# Tuning an antibody Fv against an AlpA-family regulator

The target is an AlpA-family transcriptional regulator from Hyphomicrobiales.

Target sequence: MNSNNTRQMLRTPEAAQYLGISASTMNKLRVYGDGPAFVKLGRTVVYDPVDLNDWLRTNRRTSTSVAA

Starting Fv, with the heavy and light chains each numbered sequentially: VH: EVQLLESGGGLVQPGGSLRLSCAASGFTFSSHAMSWVRQAPGKGLEWVSSISRNGDSTYYADSVKGRFTISRDNSKNTLYLQMNSLRAEDTAVYYCARGPYSNSPSEEDEDVWGQGTTVTVSS VL: QAVLTQPASLSASPGASASLTCTLRSGISVGDQDIYWYQQKPGSPPQYLLRYASDSDKQQGSGVPSRFSGSKDASANAGILLISGLQSEDEADYYCMIFDETSIVFGGGTKLTVL

Structure prediction before any mutation:
Amino acid sequence: MNSNNTRQMLRTPEAAQYLGISASTMNKLRVYGDGPAFVKLGRTVVYDPVDLNDWLRTNRRTSTSVAA
Amino acid sequence: EVQLLESGGGLVQPGGSLRLSCAASGFTFSSHAMSWVRQAPGKGLEWVSSISRNGDSTYYADSVKGRFTISRDNSKNTLYLQMNSLRAEDTAVYYCARGPYSNSPSEEDEDVWGQGTTVTVSS
Amino acid sequence: QAVLTQPASLSASPGASASLTCTLRSGISVGDQDIYWYQQKPGSPPQYLLRYASDSDKQQGSGVPSRFSGSKDASANAGILLISGLQSEDEADYYCMIFDETSIVFGGGTKLTVL
């Protein structure tokens, strides 16, 4: 068995947990196109942790105040 | 007061076109995804299309793919639905709806719906 | 093969409770879904009522009375909208909704009559 591939794709509940948000928020983000990149495999959605990390970087904030 | 006001409905023949508009006020429009939902006379609610807050991603129900185009102009706080190749089964009240997700942490996370605009496709 | 199934009608007396069900099709677990509920009165747009995922993850819509609440029945694979202390103004159509993959899906709606 060749075991060189260690990357693991995450289903919605695991991806949401990885981001620290609810699965419900992840579902909304996916339908509205405002969330991390995902892969659709038939009826199944999976996430690459690299894309989750990229999304987190673009959503970093330094204040709880909303920018005007 | 959060408000959504649809316009542009009317009577059109099969094969015709209409462009619906939805004027938004009372919230940060550019922070929300938006949707169109329709309801045929005496029938239930049917999702039509959604668009991301900056317009980069669009989604469509299979029944309207290739015929309808959702768009938005964040400088005018306006959502649009271009409807081409209209069919009798497109007859419905069309509602504009604000998605429950906001990129603004101070805003409520809930849907808001407009009053609707009526589209009638009949020969 | 409807994704969400709701009974077409339900009747209940003023002051009683009504329990409206929203059953998900096989292959979609209610435990994995947020269930959204909407009220629609004749001639008016739908109004958001509430979202329920769990007792610790739920949201009441602005101005929606606490007599409206959500729950789930895992054995029936169903979301539940409970309306207690029924009033005549609760007579309306009620829709459930979920975000299913890249789509929004509504149930067929339940017409609640308050007699």

All structures and binding effects here are computed, and only experiments could confirm them.

## Design 1: heavy G99A

Heavy G99, in CDR-H3, only grazes target Y32. What does a swap to alanine, which adds a methyl group, do?

Prediction: Predicted affinity is about the same, so the starting Fv remains the running best. The alanine packs against target Y32, but light Y36 loses its hydrogen bond to target K28. The gain and loss may cancel.

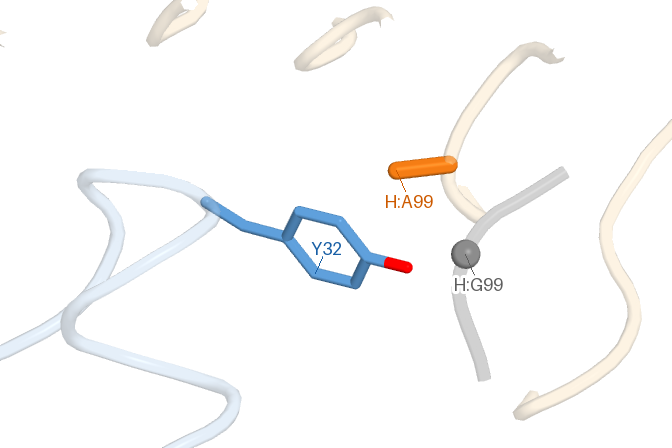
Heavy G99A beside target Y32, with the old side chain in gray, the new one in orange and the target in blue. Only one of the repeated predictions is pictured each time, with dashes for its possible hydrogen bonds; the text follows the consensus of the predictions, so the two can differ.

## Design 2: heavy Y59W + heavy N103E

Heavy Y59, in CDR-H2, rests against target V31, while heavy N103, in CDR-H3, has no steady partner. How do a larger ring and a new acid fare together?

Prediction: Predicted affinity holds level, and neither swap is kept. The tryptophan packs against target R30, V31 and F38 and hydrogen-bonds to the backbone of the first two. The glutamate lands near target D34, where repulsion between like charges could offset that packing.

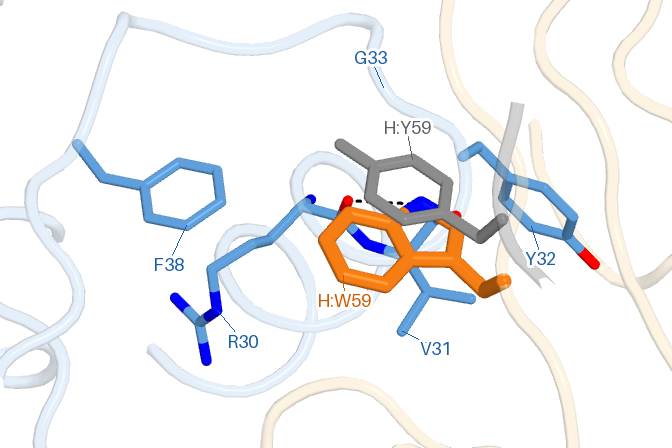
Heavy Y59W with target R30, V31, Y32, G33 and F38.

## Design 3: heavy S104D

Heavy S104, in CDR-H3, makes no lasting contact with the target. Does a negative charge here matter?

Prediction: There is little change in predicted affinity, and the serine stays. The variant cannot be placed reliably on the target, so its contacts offer no explanation.

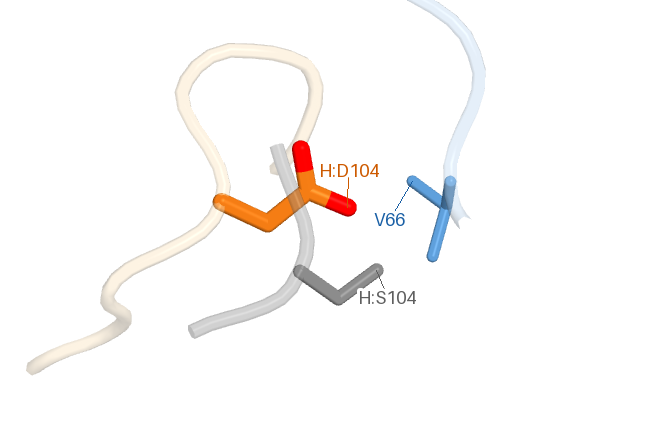
Heavy S104D near target V66, with the variant overlaid on the earlier pose.

## Design 4: heavy E107P

Heavy E107 is another CDR-H3 residue without a steady partner. What happens when proline replaces this flexible acid?

Prediction: Predicted affinity rises, making this the running best. The binder shifts, and the proline lies against target K28 and L29. The backbones of heavy P107 and E108 hydrogen-bond to target K28, heavy P105 meets target W55, and heavy Y59 reaches target F38. Heavy R53 gives up its salt bridge to target D34. Proline restricts backbone motion, so it may hold the loop in a shape that fits this target helix.

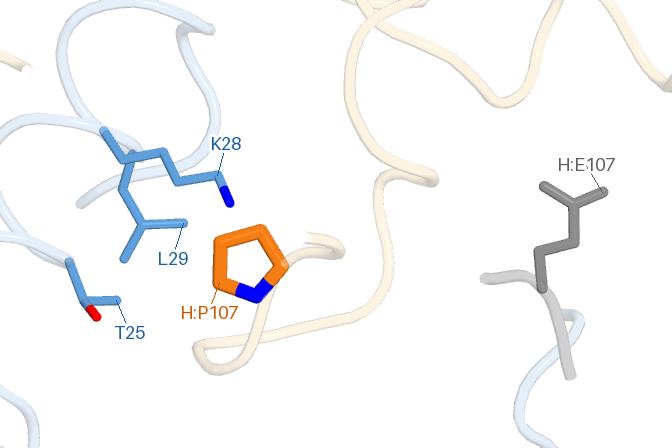
Heavy E107P with target T25, K28 and L29, the old binder overlaid on the new pose.

## Design 5: heavy S104W

In the running best, heavy S104 brushes target L29. What does a bulky tryptophan do in its place?

Prediction: Predicted affinity falls, and the swap is dropped. The ring packs against target W55, L56 and N59, but heavy P105 loses target W55 and heavy P107 loses its backbone hydrogen bond to target K28. The new packing seems to displace more useful contacts.

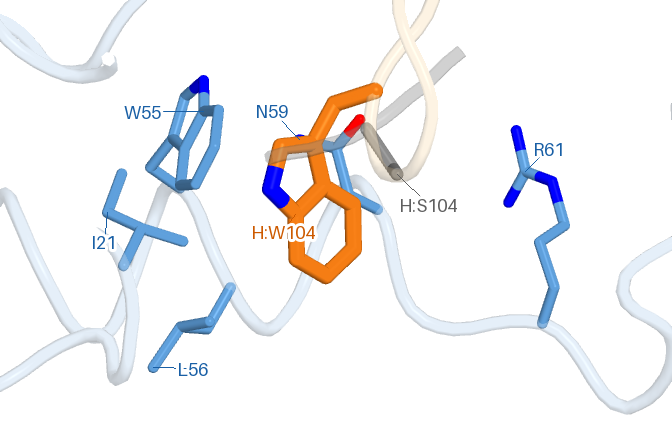
Heavy S104W among target I21, W55, L56, N59 and R61.

## Design 6: heavy D109Y

Heavy D109, in CDR-H3, forms a salt bridge with target K28. How does trading its charge for an aromatic ring play out?

Prediction: Predicted affinity is far lower, so the aspartate stays. No trustworthy pose emerges, but a neutral tyrosine cannot form the salt bridge, which suggests that pairing with this lysine's charge is important.

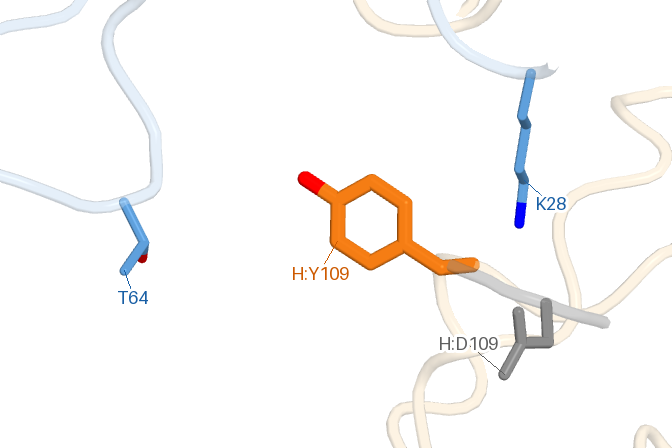
Heavy D109Y with target K28 and T64, the variant overlaid on the earlier pose.

## Design 7: heavy G99F

Heavy G99 still makes only glancing contact with target Y32. What follows from placing phenylalanine near that tyrosine?

Prediction: Predicted affinity decreases, and the running best stands. The pose shifts, with the phenylalanine hydrogen-bonding to target Y32 through its backbone. Heavy Y101 gains contacts with target K28 and Y32, and heavy R53 regains its salt bridge. However, heavy P100 comes off target Y32, and heavy Y59 stops packing against target R30 and F38. Making room for a side chain here probably disturbs the surrounding fit.

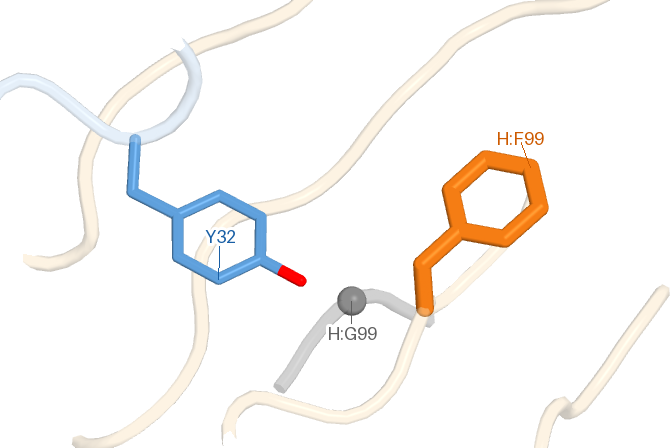
Heavy G99F beside target Y32, the old binder overlaid on the new pose.

## Design 8: heavy S57K

Heavy S57, in CDR-H2, just reaches G33 in a target loop. What changes with a long, positively charged lysine?

Prediction: Predicted affinity increases, and the swap joins heavy E107P in the running best. The lysine packs against target G33. Heavy S50 and N103 gain hydrogen bonds to the backbones of target V31 and G35, respectively, and heavy R53 again pairs with target D34. Lysine's reach may suit the surface left open by a glycine, and its charge may suit this acidic loop, though it forms no salt bridge itself.

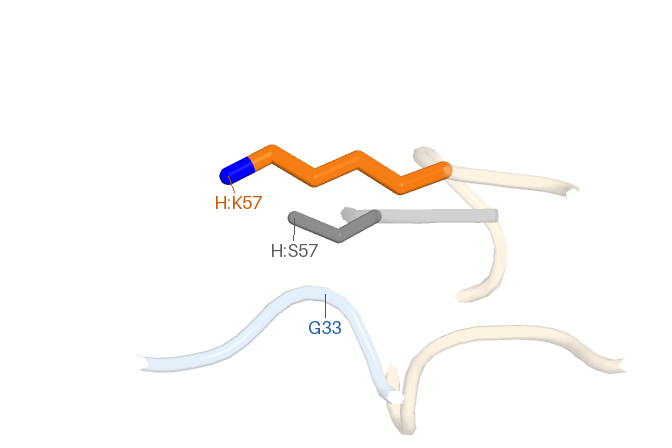
Heavy S57K next to target G33.

## Design 9: heavy P105S + light Y36E

Heavy P105 sits against target W55, and light Y36, in CDR-L1, hydrogen-bonds to target K28. What if the first becomes serine and the second an acid?

Prediction: Predicted affinity falls sharply, and both swaps are discarded. The pose is too uncertain to read. Serine may give up proline's packing and stiffness, and the shorter glutamate may miss the lysine, but either swap could be responsible.

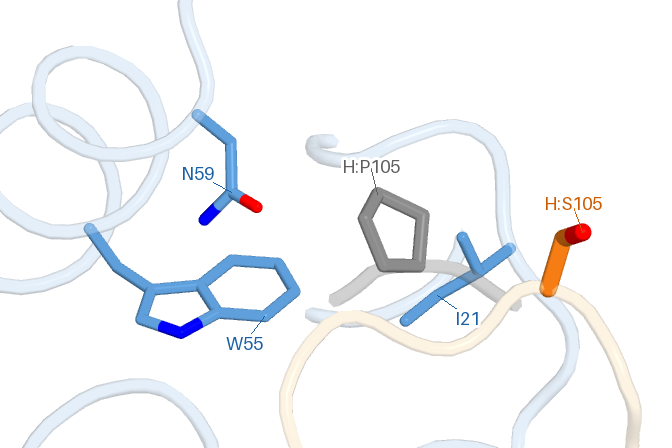
Heavy P105S with target I21, W55 and N59, the variant overlaid on the earlier pose.

## Design 10: heavy S50W + heavy S52F

In CDR-H2, heavy S50 hydrogen-bonds to the backbone of target V31 and lies against target Y32, while heavy S52 skims target Y32 and G33. How do aromatic rings compare with these serines?

Prediction: Predicted affinity is much lower, so both serines remain. The tryptophan keeps the hydrogen bond, and together the rings cover target V31, Y32 and G33. Yet the binder shifts, breaking the contacts of heavy K57 with target G33 and heavy Y59 with target R30 and V31. Heavy D62 pairs with target R43 and light D34 bonds to target S24, while heavy K65 nears the like-charged target K40. The added bulk plausibly pushes neighboring residues off their partners.

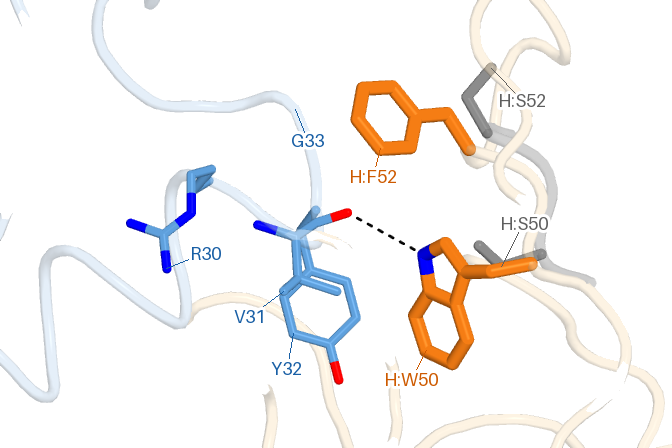
Heavy S50W + heavy S52F with target R30, V31, Y32 and G33, the old binder overlaid on the new pose.

## Design 11: heavy G99A

Heavy G99 continues to graze target Y32. What does alanine do now that heavy E107P and S57K are present?

Prediction: Predicted affinity decreases steeply, and glycine is retained. Alanine again packs against target Y32, but this time the pose moves. Heavy K57 and Y59 gain contacts with target G33, and light I104 with target Y32. Heavy S50 and N103 lose their hydrogen bonds to the target backbone, and the latter leaves target D34. A swap that was neutral earlier is now costly, perhaps because the revised interface has less room to adjust.

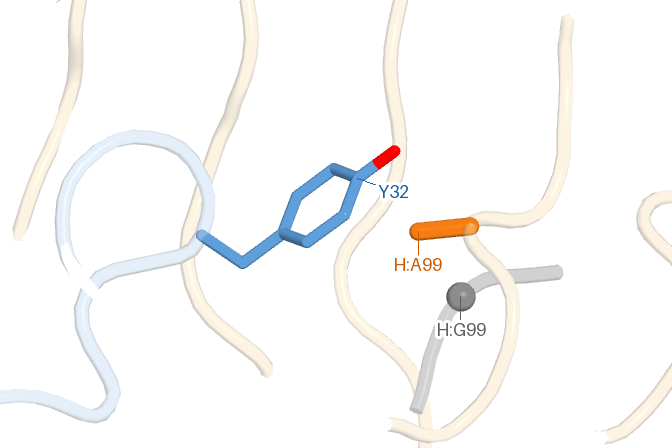
Heavy G99A alongside target Y32.

## Design 12: heavy N103I + light D34E

Heavy N103 now packs against target D34 and W55, hydrogen-bonding to that tryptophan and to the backbone of target G35. Light D34, in CDR-L1, rests on target S24 and bonds to it through its own backbone. What comes of a nonpolar residue at the first site and a longer acid at the second?

Prediction: Predicted affinity is far lower, and neither swap carries forward. There is no dependable pose. Isoleucine cannot make asparagine's side-chain hydrogen bonds, a possible cause, but the light-chain swap may also contribute.

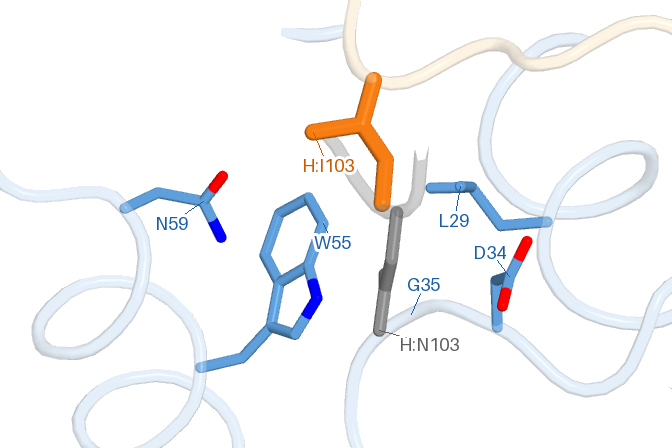
Heavy N103I with target L29, D34, G35, W55 and N59, the variant overlaid on the earlier pose.

## Design 13: heavy S104P

Heavy S104 lightly touches target L29, W55 and N59. How does CDR-H3 respond to another proline?

Prediction: Predicted affinity falls a long way, leaving the running best unchanged. With the pose uncertain, contacts cannot explain why. A proline directly before heavy P105 might force an unsuitable bend in the loop.

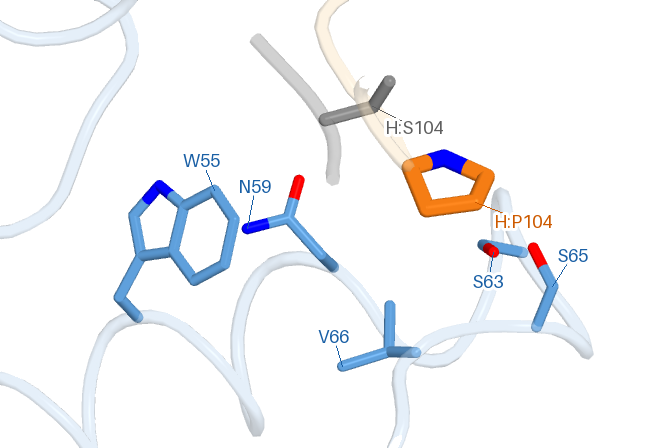
Heavy S104P with target W55, N59, S63, S65 and V66.

## Design 14: heavy P100K + light Q33Y

Heavy P100, in CDR-H3, packs against target Y32, and light Q33, in CDR-L1, scarcely meets target S24. What do lysine and tyrosine bring to these sites?

Prediction: Predicted affinity decreases greatly, and the pair is set aside. The variant has no reliable placement. Losing the proline ring against target Y32 is a reasonable suspect, although neither swap is tested alone.

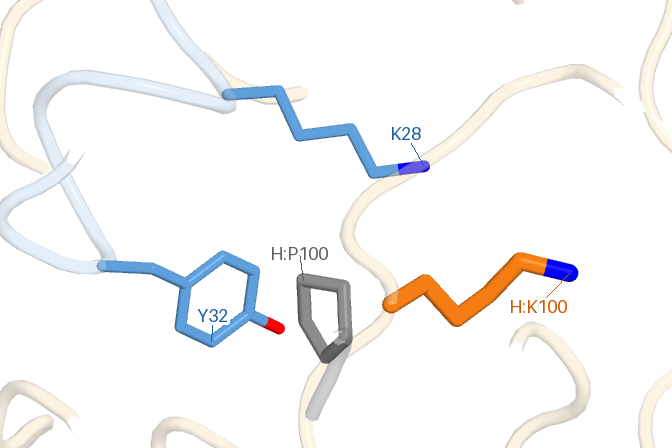
Heavy P100K with target K28 and Y32, the variant overlaid on the earlier pose.

## Design 15: heavy Y59D + light S103G

Heavy Y59 hydrogen-bonds to the backbone of target R30 and packs against target V31, which light S103, in CDR-L3, only brushes. What happens when both residues shrink and the first becomes acidic?

Prediction: Predicted affinity is higher, and both swaps enter the running best. The aspartate only grazes target R30 and V31, and the glycine remains at the edge of target V31. Heavy D62, in the framework, gains a salt bridge to target R43, while heavy S50 trades its hydrogen bond to target V31 for packing. On the other hand, heavy K65 approaches the like-charged target K40, and heavy R53 and N103 lose their bonds to target D34 and G35. These mixed changes do not clearly explain the gain, and neither swap can be credited alone.

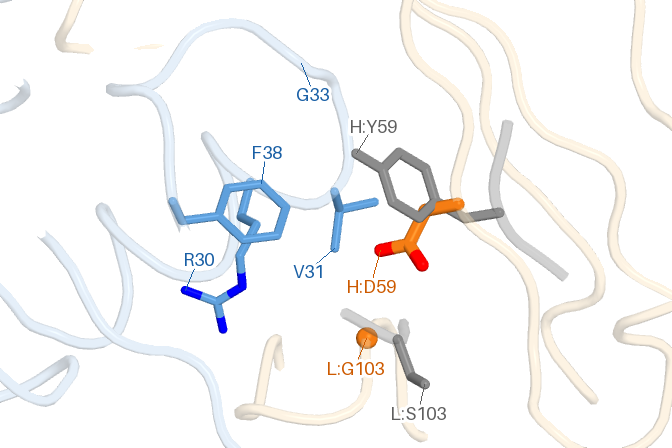
Heavy Y59D + light S103G with target R30, V31, G33 and F38.

## The overall best

The best design carries heavy S57K + heavy Y59D + heavy E107P + light S103G. Its predicted affinity is far higher than that of the starting Fv, and its interface is modelled with moderate confidence.

Final sequence: VH: EVQLLESGGGLVQPGGSLRLSCAASGFTFSSHAMSWVRQAPGKGLEWVSSISRNGDKTDYADSVKGRFTISRDNSKNTLYLQMNSLRAEDTAVYYCARGPYSNSPSPEDEDVWGQGTTVTVSS VL: QAVLTQPASLSASPGASASLTCTLRSGISVGDQDIYWYQQKPGSPPQYLLRYASDSDKQQGSGVPSRFSGSKDASANAGILLISGLQSEDEADYYCMIFDETGIVFGGGTKLTVL

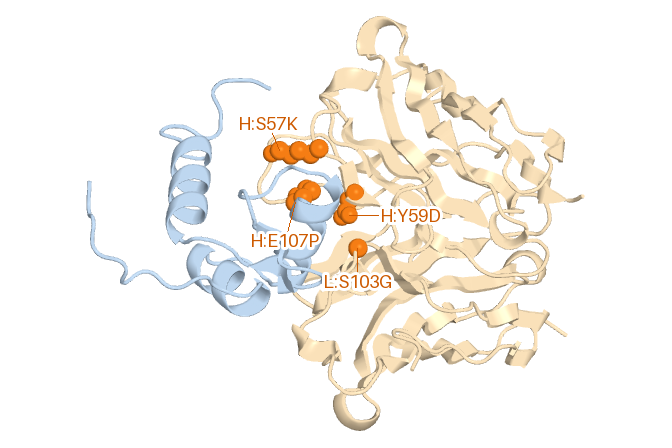
The whole final complex, with the target in pale blue, the binder in pale orange and side chains that differ from the start as orange spheres.

## What this target wants from a binder

The predictions favor a binder centered on the target helix bearing K28, V31 and Y32. Around target K28, they favor an acid at heavy 109 and a proline at heavy 107, with hydrogen bonds from the CDR-H3 backbone and light Y36. Target V31 and Y32 take close packing, shared among compact heavy A33, S50 and P100 and hydrophobic light F99 and I104.

Farther out, a long lysine at heavy 57 is favored against target G33. The best design also sets heavy P105 against target W55 and light D34 against target S24, and pairs the acids heavy D62 and light E101 with target R43 and R11. Aspartate at heavy 59 and glycine at light 103 are supported only as a pair. The salt bridge from heavy R53 to target D34 appears dispensable.

The predictions argue against adding a side chain at heavy 99, putting tryptophan or proline at heavy 104, placing aromatic rings at both heavy 50 and 52, or trading heavy D109 for tyrosine. Heavy P100, N103 and P105 and light Q33, D34 and Y36 look safer left alone, though that evidence comes from paired swaps. Extra packing at one position often costs contacts elsewhere in these models, so judge each swap by the whole interface it produces.